Target: Toxin, from Enterobacterales.

Target sequence: MTMINTATPMTANARQALAEYQQLLTWLLGHCYGLELNDTPYHDDQAIAQQIEHGITVRETINELVEKFDLVRIERPGFSLMAQDPTLSGGDMLRARSALGLRSPVIRRLT

Starting minibinder sequence: SLSTREKMAIGMLRRLKPFMKRLFEEGATFKEIDEVEEQIESLFDILGDKYPEEEREEHKEMIKKLREKARARQ

Predicted starting complex, target first:
Amino acid sequence: MTMINTATPMTANARQALAEYQQLLTWLLGHCYGLELNDTPYHDDQAIAQQIEHGITVRETINELVEKFDLVRIERPGFSLMAQDPTLSGGDMLRARSALGLRSPVIRRLT
Amino acid sequence: SLSTREKMAIGMLRRLKPFMKRLFEEGATFKEIDEVEEQIESLFDILGDKYPEEEREEHKEMIKKLREKARARQ
Repeated sequence: MTMINTATPMTANARQALAEYQQLLTWLLGHCYGLELNDTPYHDDQAIAQQIEHGITVRETINELVEKFDLVRIERPGFSLMAQDPTLSGGDMLRARSALGLRSPVIRRLT
Repeated sequence: SLSTREKMAIGMLRRLKPFMKRLFEEGATFKEIDEVEEQIESLFDILGDKYPEEEREEHKEMIKKLREKARARQ
């Protein structure tokens, strides 16, 4: 099933995936880098949908922006702009999901 | 119209204002001030005349204040 770009109705699952992606982008960009979605190409839902379609994670999308535009982290006391690795880690993703109340998938046993 | 690179540069300049205010309140080393200034100047280069002169002067004034405070602490 192909992710839609504008005119084709999205499935409920596709809408949920886009909404979750957008939530994580918004939180991480704001919290870690001080940016709004409107500062980036990802203010456009079609751009987000393309990332999802290509299987590119939120972490990868933001790390691409970090590299391409030389973004730096701004959220920690005493942080030097040039002293720390500016990319997102797996720990950053866990913190973002926890802050947003999002859960990792849990394998359920129906026995 | 502005390119993606130029739009990102504007966003980065906007976020550096509150960051510099925090550095001012917490105290910044000359090295940290130099790093911030280097990033601001790189972003000015990307934008050229597309970035308002008043905004450029505001960022430069904030750097000046950071340096004045750092000198006073020596």

Structures and outcomes were computed, not measured, with each mutation's effect inferred from how a predictive model rated the interface.

## Mutant 1: Met8→Trp

Met8→Trp, in binder helix 1, was predicted to diminish binding sharply against the starting design, the initial reference. Methionine had rested against target Thr40, Phe69 and Leu71. With tryptophan the binder could not be placed reliably, perhaps because the rigid indole was too large for that space.

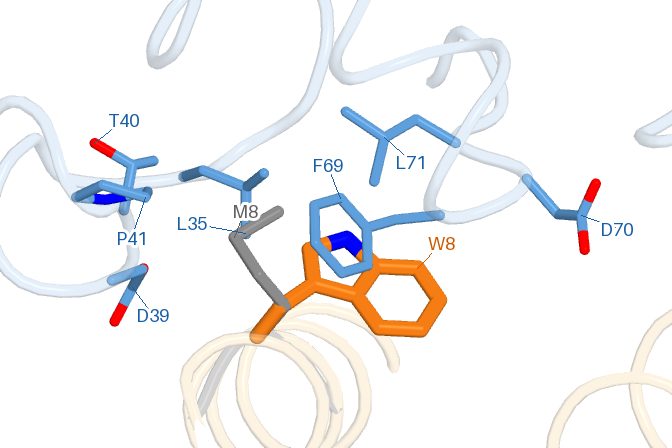
Met8→Trp laid onto the earlier design's pose, with the old side chain gray, the new one orange, and target residues, including Thr40, Phe69 and Leu71, blue. Each close-up shows one of several predicted models, with close polar atoms joined by dashes; the discussion ignores those that don't recur across predictions.

## Mutant 2: Met12→Leu

One turn along helix 1, Met12→Leu greatly diminished predicted binding. Methionine had contacted target Leu71, and the mutant had no dependable docking position. Leucine is also hydrophobic, so methionine's reach and unbranched shape probably mattered.

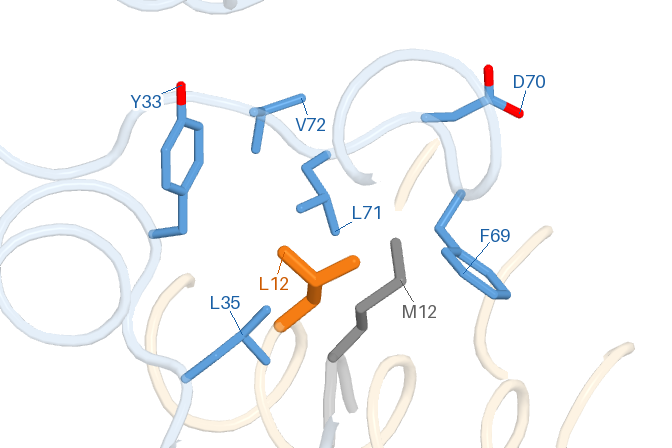
Met12→Leu near target Phe69, Asp70 and Leu71.

## Mutant 3: Glu32→Lys

Predicted binding fell steeply with Glu32→Lys in helix 2. Glutamate had only grazed target loop residues Gly78, Phe79 and Ser80, yet reversing its charge left the binder's placement uncertain. Such light contacts did not explain the loss.

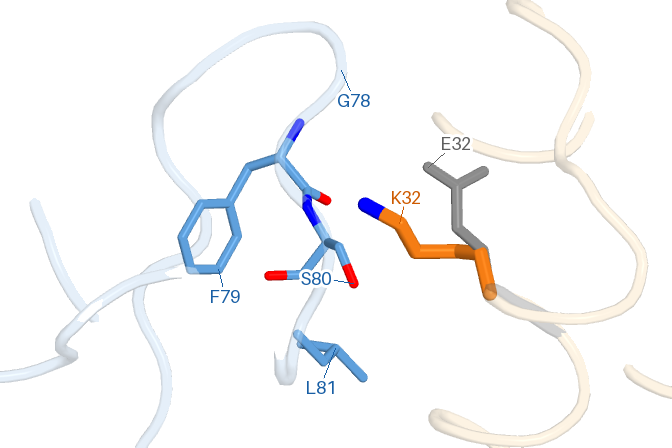
Glu32→Lys laid onto the earlier design's pose, beside target Gly78, Phe79 and Ser80.

## Mutant 4: Met12→Gly

Met12→Gly was predicted to diminish binding severely. It removed the side chain that had met target Leu71, and no trustworthy bound arrangement emerged. Lost hydrophobic contact was a likely cause, possibly compounded by glycine's tendency to loosen a helix.

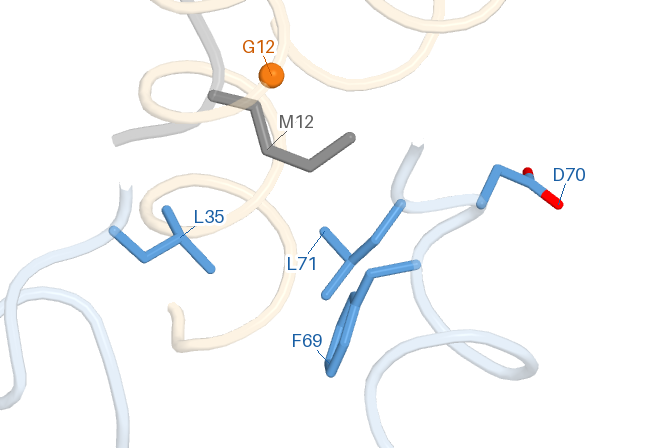
Met12→Gly near target Leu35, Phe69 and Leu71.

## Mutant 5: Met8→Ile

Met8→Ile was predicted to boost binding and became the reference. Of methionine's target partners, Thr40, Phe69 and Leu71, isoleucine kept only Phe69, while binder Phe19 and Leu23 gained contact with target Phe79. A compact hydrophobic residue may have let helix 1 settle better along its length, as bulky tryptophan apparently could not.

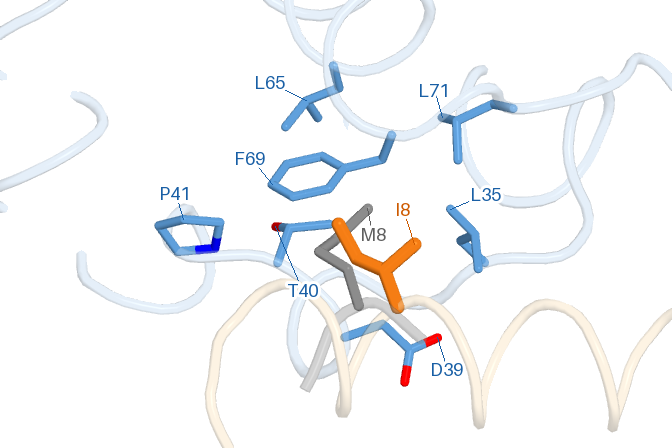
Met8→Ile among target Thr40, Phe69 and Leu71.

## Mutant 6: Gln39→Lys

In helix 2, Gln39→Lys boosted predicted binding and was carried forward. In the reference, glutamine had lain against target Val72. Lysine kept that contact, reached target Leu81 and hydrogen-bonded to the backbone of target Asp70, as glutamine had in the starting design. Its long carbon chain and terminal amine seemed suited to nonpolar side chains beside a backbone carbonyl.

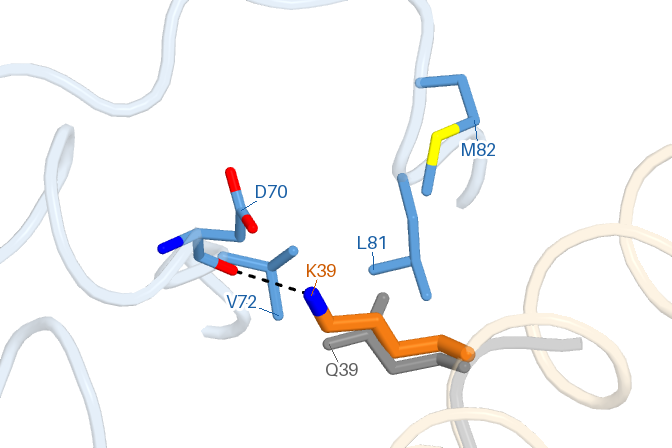
Gln39→Lys with target Asp70, Val72 and Leu81.

## Mutant 7: Leu23→Met

A predicted boost in binding followed Leu23→Met, late in helix 1, making this the new reference. Both residues contacted target Phe79, although flexible methionine may have fitted the aromatic ring better. The gain came even though binder Glu35 lost its hydrogen bond and packing with target Ser80.

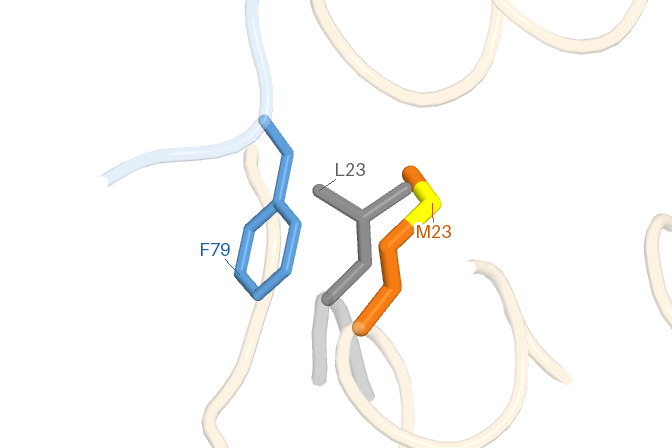
Leu23→Met beside target Phe79.

## Mutant 8: Arg5→Lys

Arg5→Lys, early in helix 1, left predicted binding about the same and was not kept. Lysine preserved the contact with target Phe69 but lacked arginine's hydrogen bond to the backbone of target Lys68. That bond appeared dispensable when a long, positively charged side chain remained.

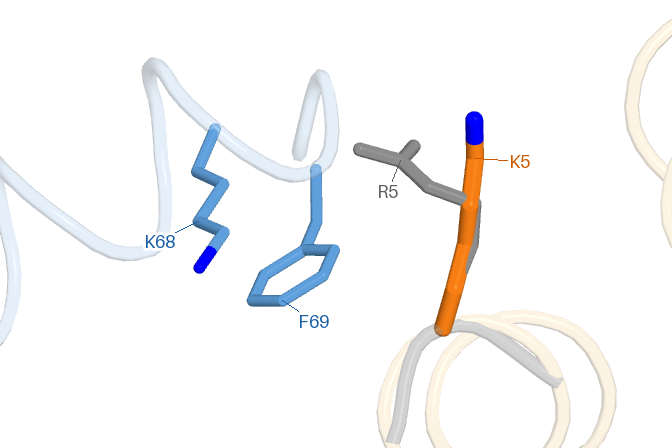
Arg5→Lys beside target Lys68 and Phe69.

## Mutant 9: Val36→Leu

Binding was predicted to hold steady with Val36→Leu in helix 2, so valine stayed. Either side chain sat against target Leu81, and the extra carbon found no new partner.

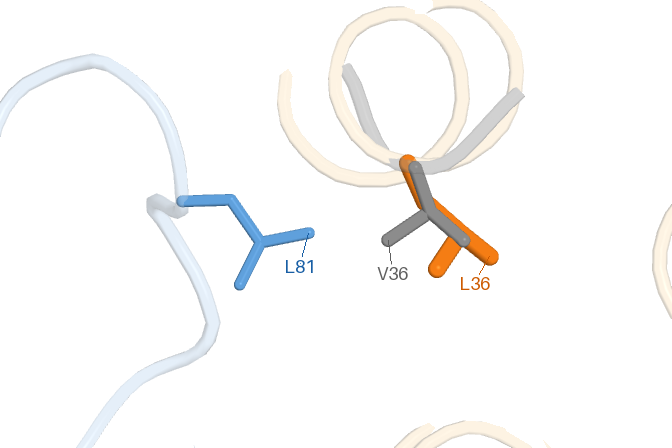
Val36→Leu beside target Leu81.

## Mutant 10: Lys7→Ile

Lys7→Ile in helix 1 made little difference to predicted binding, and the reference stood. Lysine had brushed target Asn38 and Asp39, whereas isoleucine sat more firmly against that aspartate. A hydrocarbon presumably gained little from meeting a charged residue.

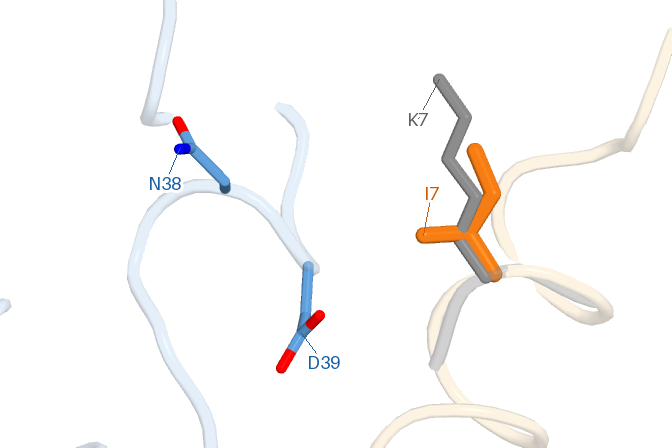
Lys7→Ile near target Asn38 and Asp39.

## Mutant 11: Glu35→Lys

Glu35→Lys in helix 2 was predicted to diminish binding. Glutamate had hydrogen-bonded to the backbone of target Leu81 and Met82, while lysine retained only the packing against Met82. A carboxylate can accept hydrogen bonds from backbone NH groups and a charged amine cannot, which probably accounted for the loss.

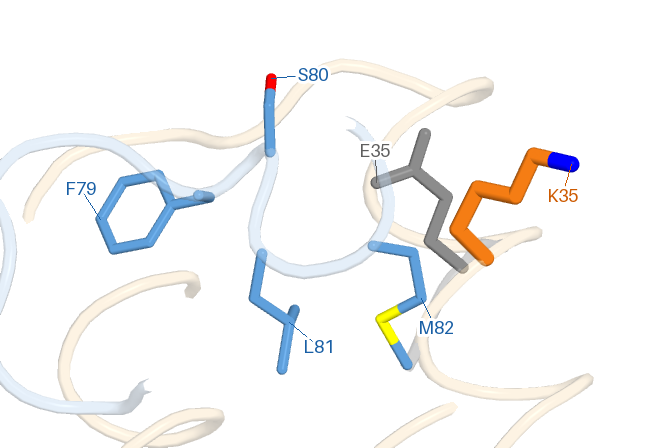
Glu35→Lys beside target Ser80, Leu81 and Met82.

## Mutant 12: Gly11→Trp

Predicted binding diminished with Gly11→Trp in helix 1. Glycine had scarcely met target Gly34, Leu35 and Asp39. Tryptophan pressed against target Gly34, Leu35 and Glu36 and hydrogen-bonded to the Gly34 backbone. However, binder Arg14 lost its salt bridge to target Asp39, and binder Arg15 lost contact with target Ile74. The added bulk seemed to cost its neighbours more than it contributed.

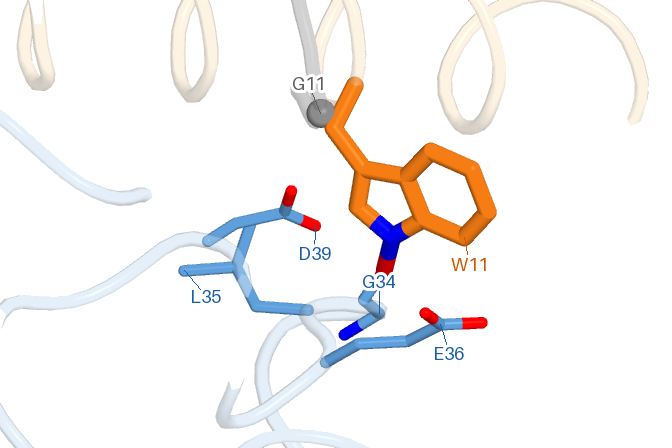
Gly11→Trp with target Gly34, Leu35, Glu36 and Asp39.

## Mutant 13: Arg5→Leu

Arg5→Leu diminished modelled binding. Leucine still touched target Phe69 but could not bond to the backbone of target Lys68. Since lysine had lost the same bond without penalty, the missing charge or length was the likelier cause.

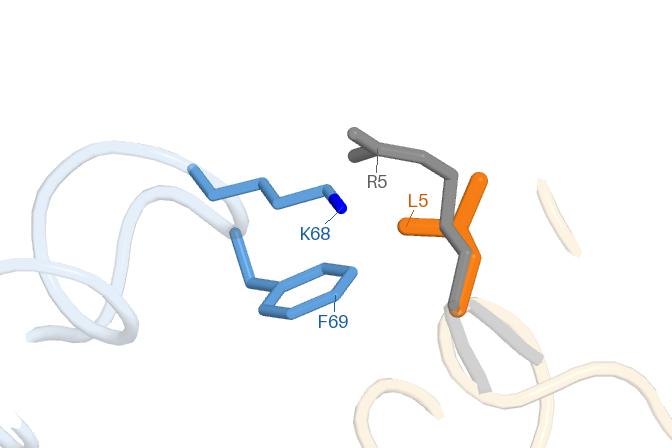
Arg5→Leu beside target Lys68 and Phe69.

## Mutant 14: Lys39→Arg

With Lys39→Arg, binding was predicted to diminish. Arginine kept the hydrogen bond to the target Asp70 backbone and added one to that of Phe69, while its packing moved from target Val72 and Met82 to Asp70 and Leu81. Binder Glu32 and Glu35 also gained interactions with target Ser80. These additions did not explain the decline, though leaving target Val72 may have contributed.

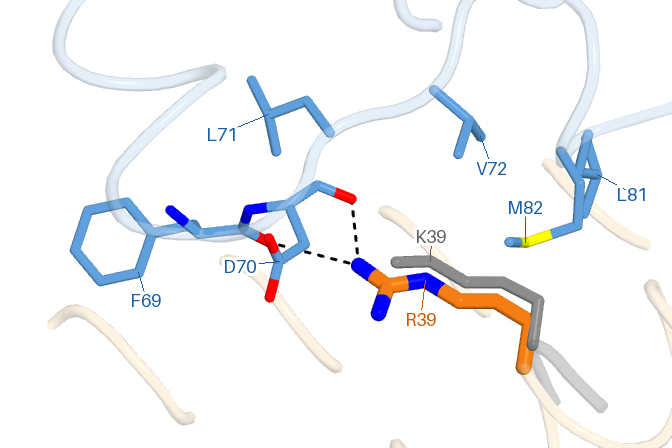
Lys39→Arg among target Phe69, Asp70, Val72, Leu81 and Met82.

## Mutant 15: Arg14→Asn

Arg14→Asn in helix 1 had no clear effect on predicted binding and was not adopted. Arginine's salt bridge with target Asp39 disappeared, and the shorter asparagine found no lasting partner. The bridge apparently contributed little here, as is common when water competes for charged groups.

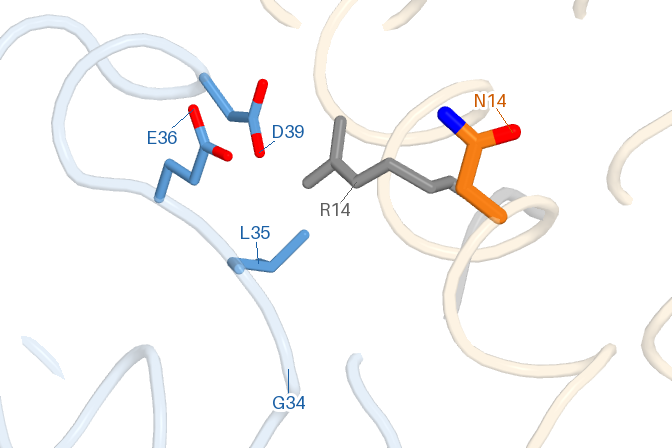
Arg14→Asn near target Glu36 and Asp39.

## Mutant 16: Arg5→Trp

Arg5→Trp was predicted to diminish binding greatly. Like lysine and leucine, tryptophan kept contact with target Phe69 and lost the backbone bond to target Lys68, so contacts alone did not distinguish them. A bulky ring may have added to the cost of removing the charge.

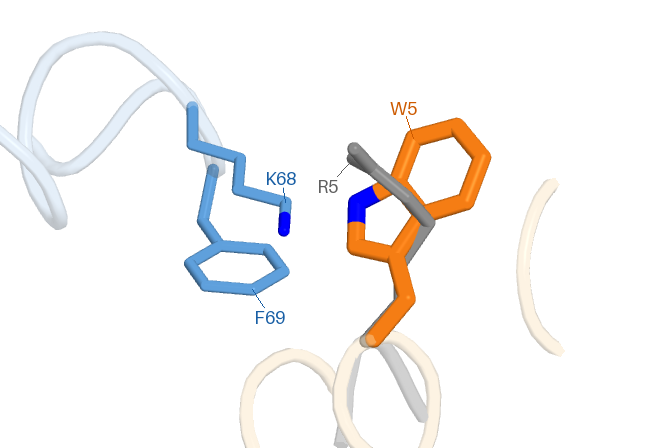
Arg5→Trp beside target Lys68 and Phe69.

## Mutant 17: Met12→Arg

A large drop in predicted binding came with Met12→Arg. Arginine maintained contact with target Leu71 and added hydrogen bonds to the backbone of target Phe69 and Asp70. Meanwhile, binder Lys39 lost its own bond to target Asp70 and its contact with target Val72. The two positive side chains may have competed for the same stretch of backbone.

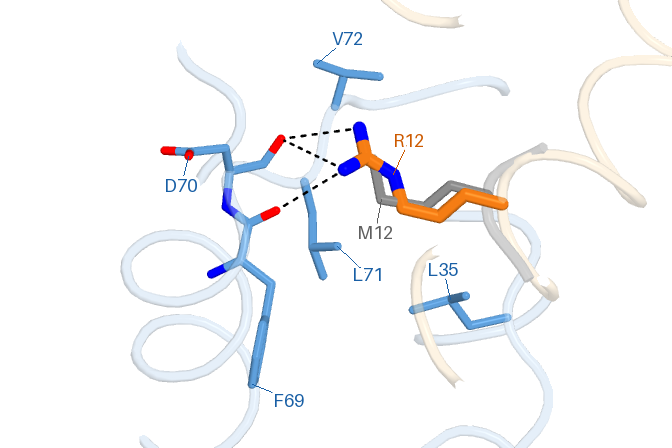
Met12→Arg with target Phe69, Asp70, Leu71 and Val72.

## Mutant 18: Arg15→Gly

Arg15→Gly in helix 1 was predicted to boost binding and was retained. Arginine had leaned on target Gly34 and Ile74, which glycine only skimmed. Binder Arg14 gained packing and a salt bridge with target Glu36, and binder Glu32 gained contact with target Ser80. Removing a large side chain may have freed its neighbour to reach a better position.

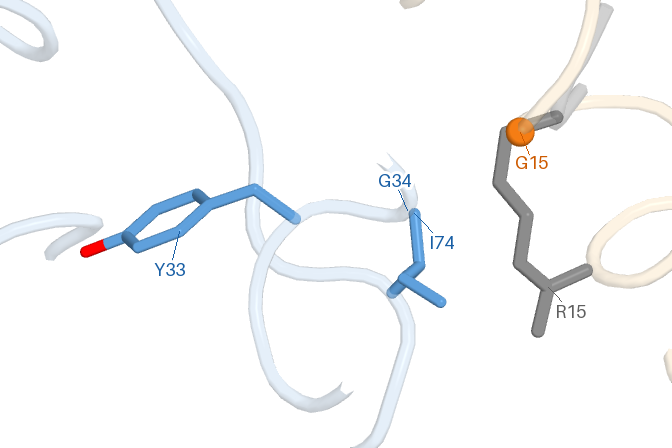
Arg15→Gly near target Tyr33, Gly34 and Ile74.

## What the predictions favored

The best design carried Met8→Ile/Arg15→Gly/Leu23→Met/Gln39→Lys and ranked far above the start in predicted binding, with a confidently modelled interface.

Final sequence: SLSTREKIAIGMLRGLKPFMKRMFEEGATFKEIDEVEEKIESLFDILGDKYPEEEREEHKEMIKKLREKARARQ

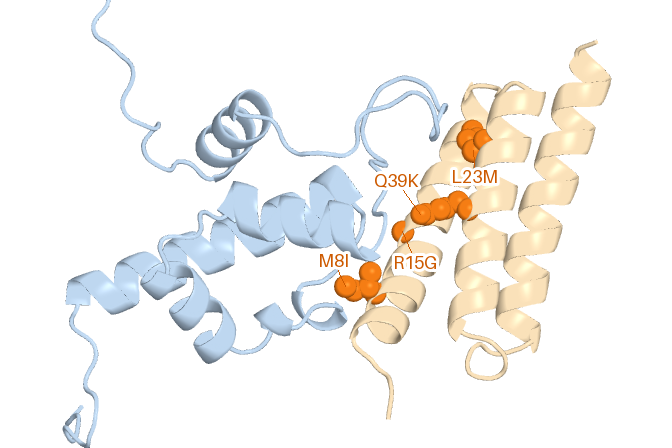
The whole final complex, with the target pale blue, the binder pale orange and side chains that differ from the start as orange spheres.

The predictions favored closely fitted hydrophobic side chains along helix 1: compact Ile8 against target Phe69, flexible Met12 against target Leu71, and Met23 against target Phe79. Binder Phe19, never varied, joined them by contacting target Ile74, Phe79 and Leu81. On helix 2, either valine or leucine at position 36 served against target Leu81.

The favored polar contacts largely involved the target's backbone, with binder Glu35 as an acceptor for target Leu81 and Met82, and binder Lys39 as a donor to target Asp70. Binder position 5 did best with a long, positive side chain, while glycine outperformed the large residues compared with it at positions 11 and 15. Positions 7 and 14 tolerated the substitutions tried.

In the binder, the predictions disfavored tryptophan at 5, 8 or 11, leucine at 5, every tested replacement of Met12, charge reversal at 32 or 35, and arginine at 39. They also argued against adding contacts at the expense of a neighbour's existing interactions.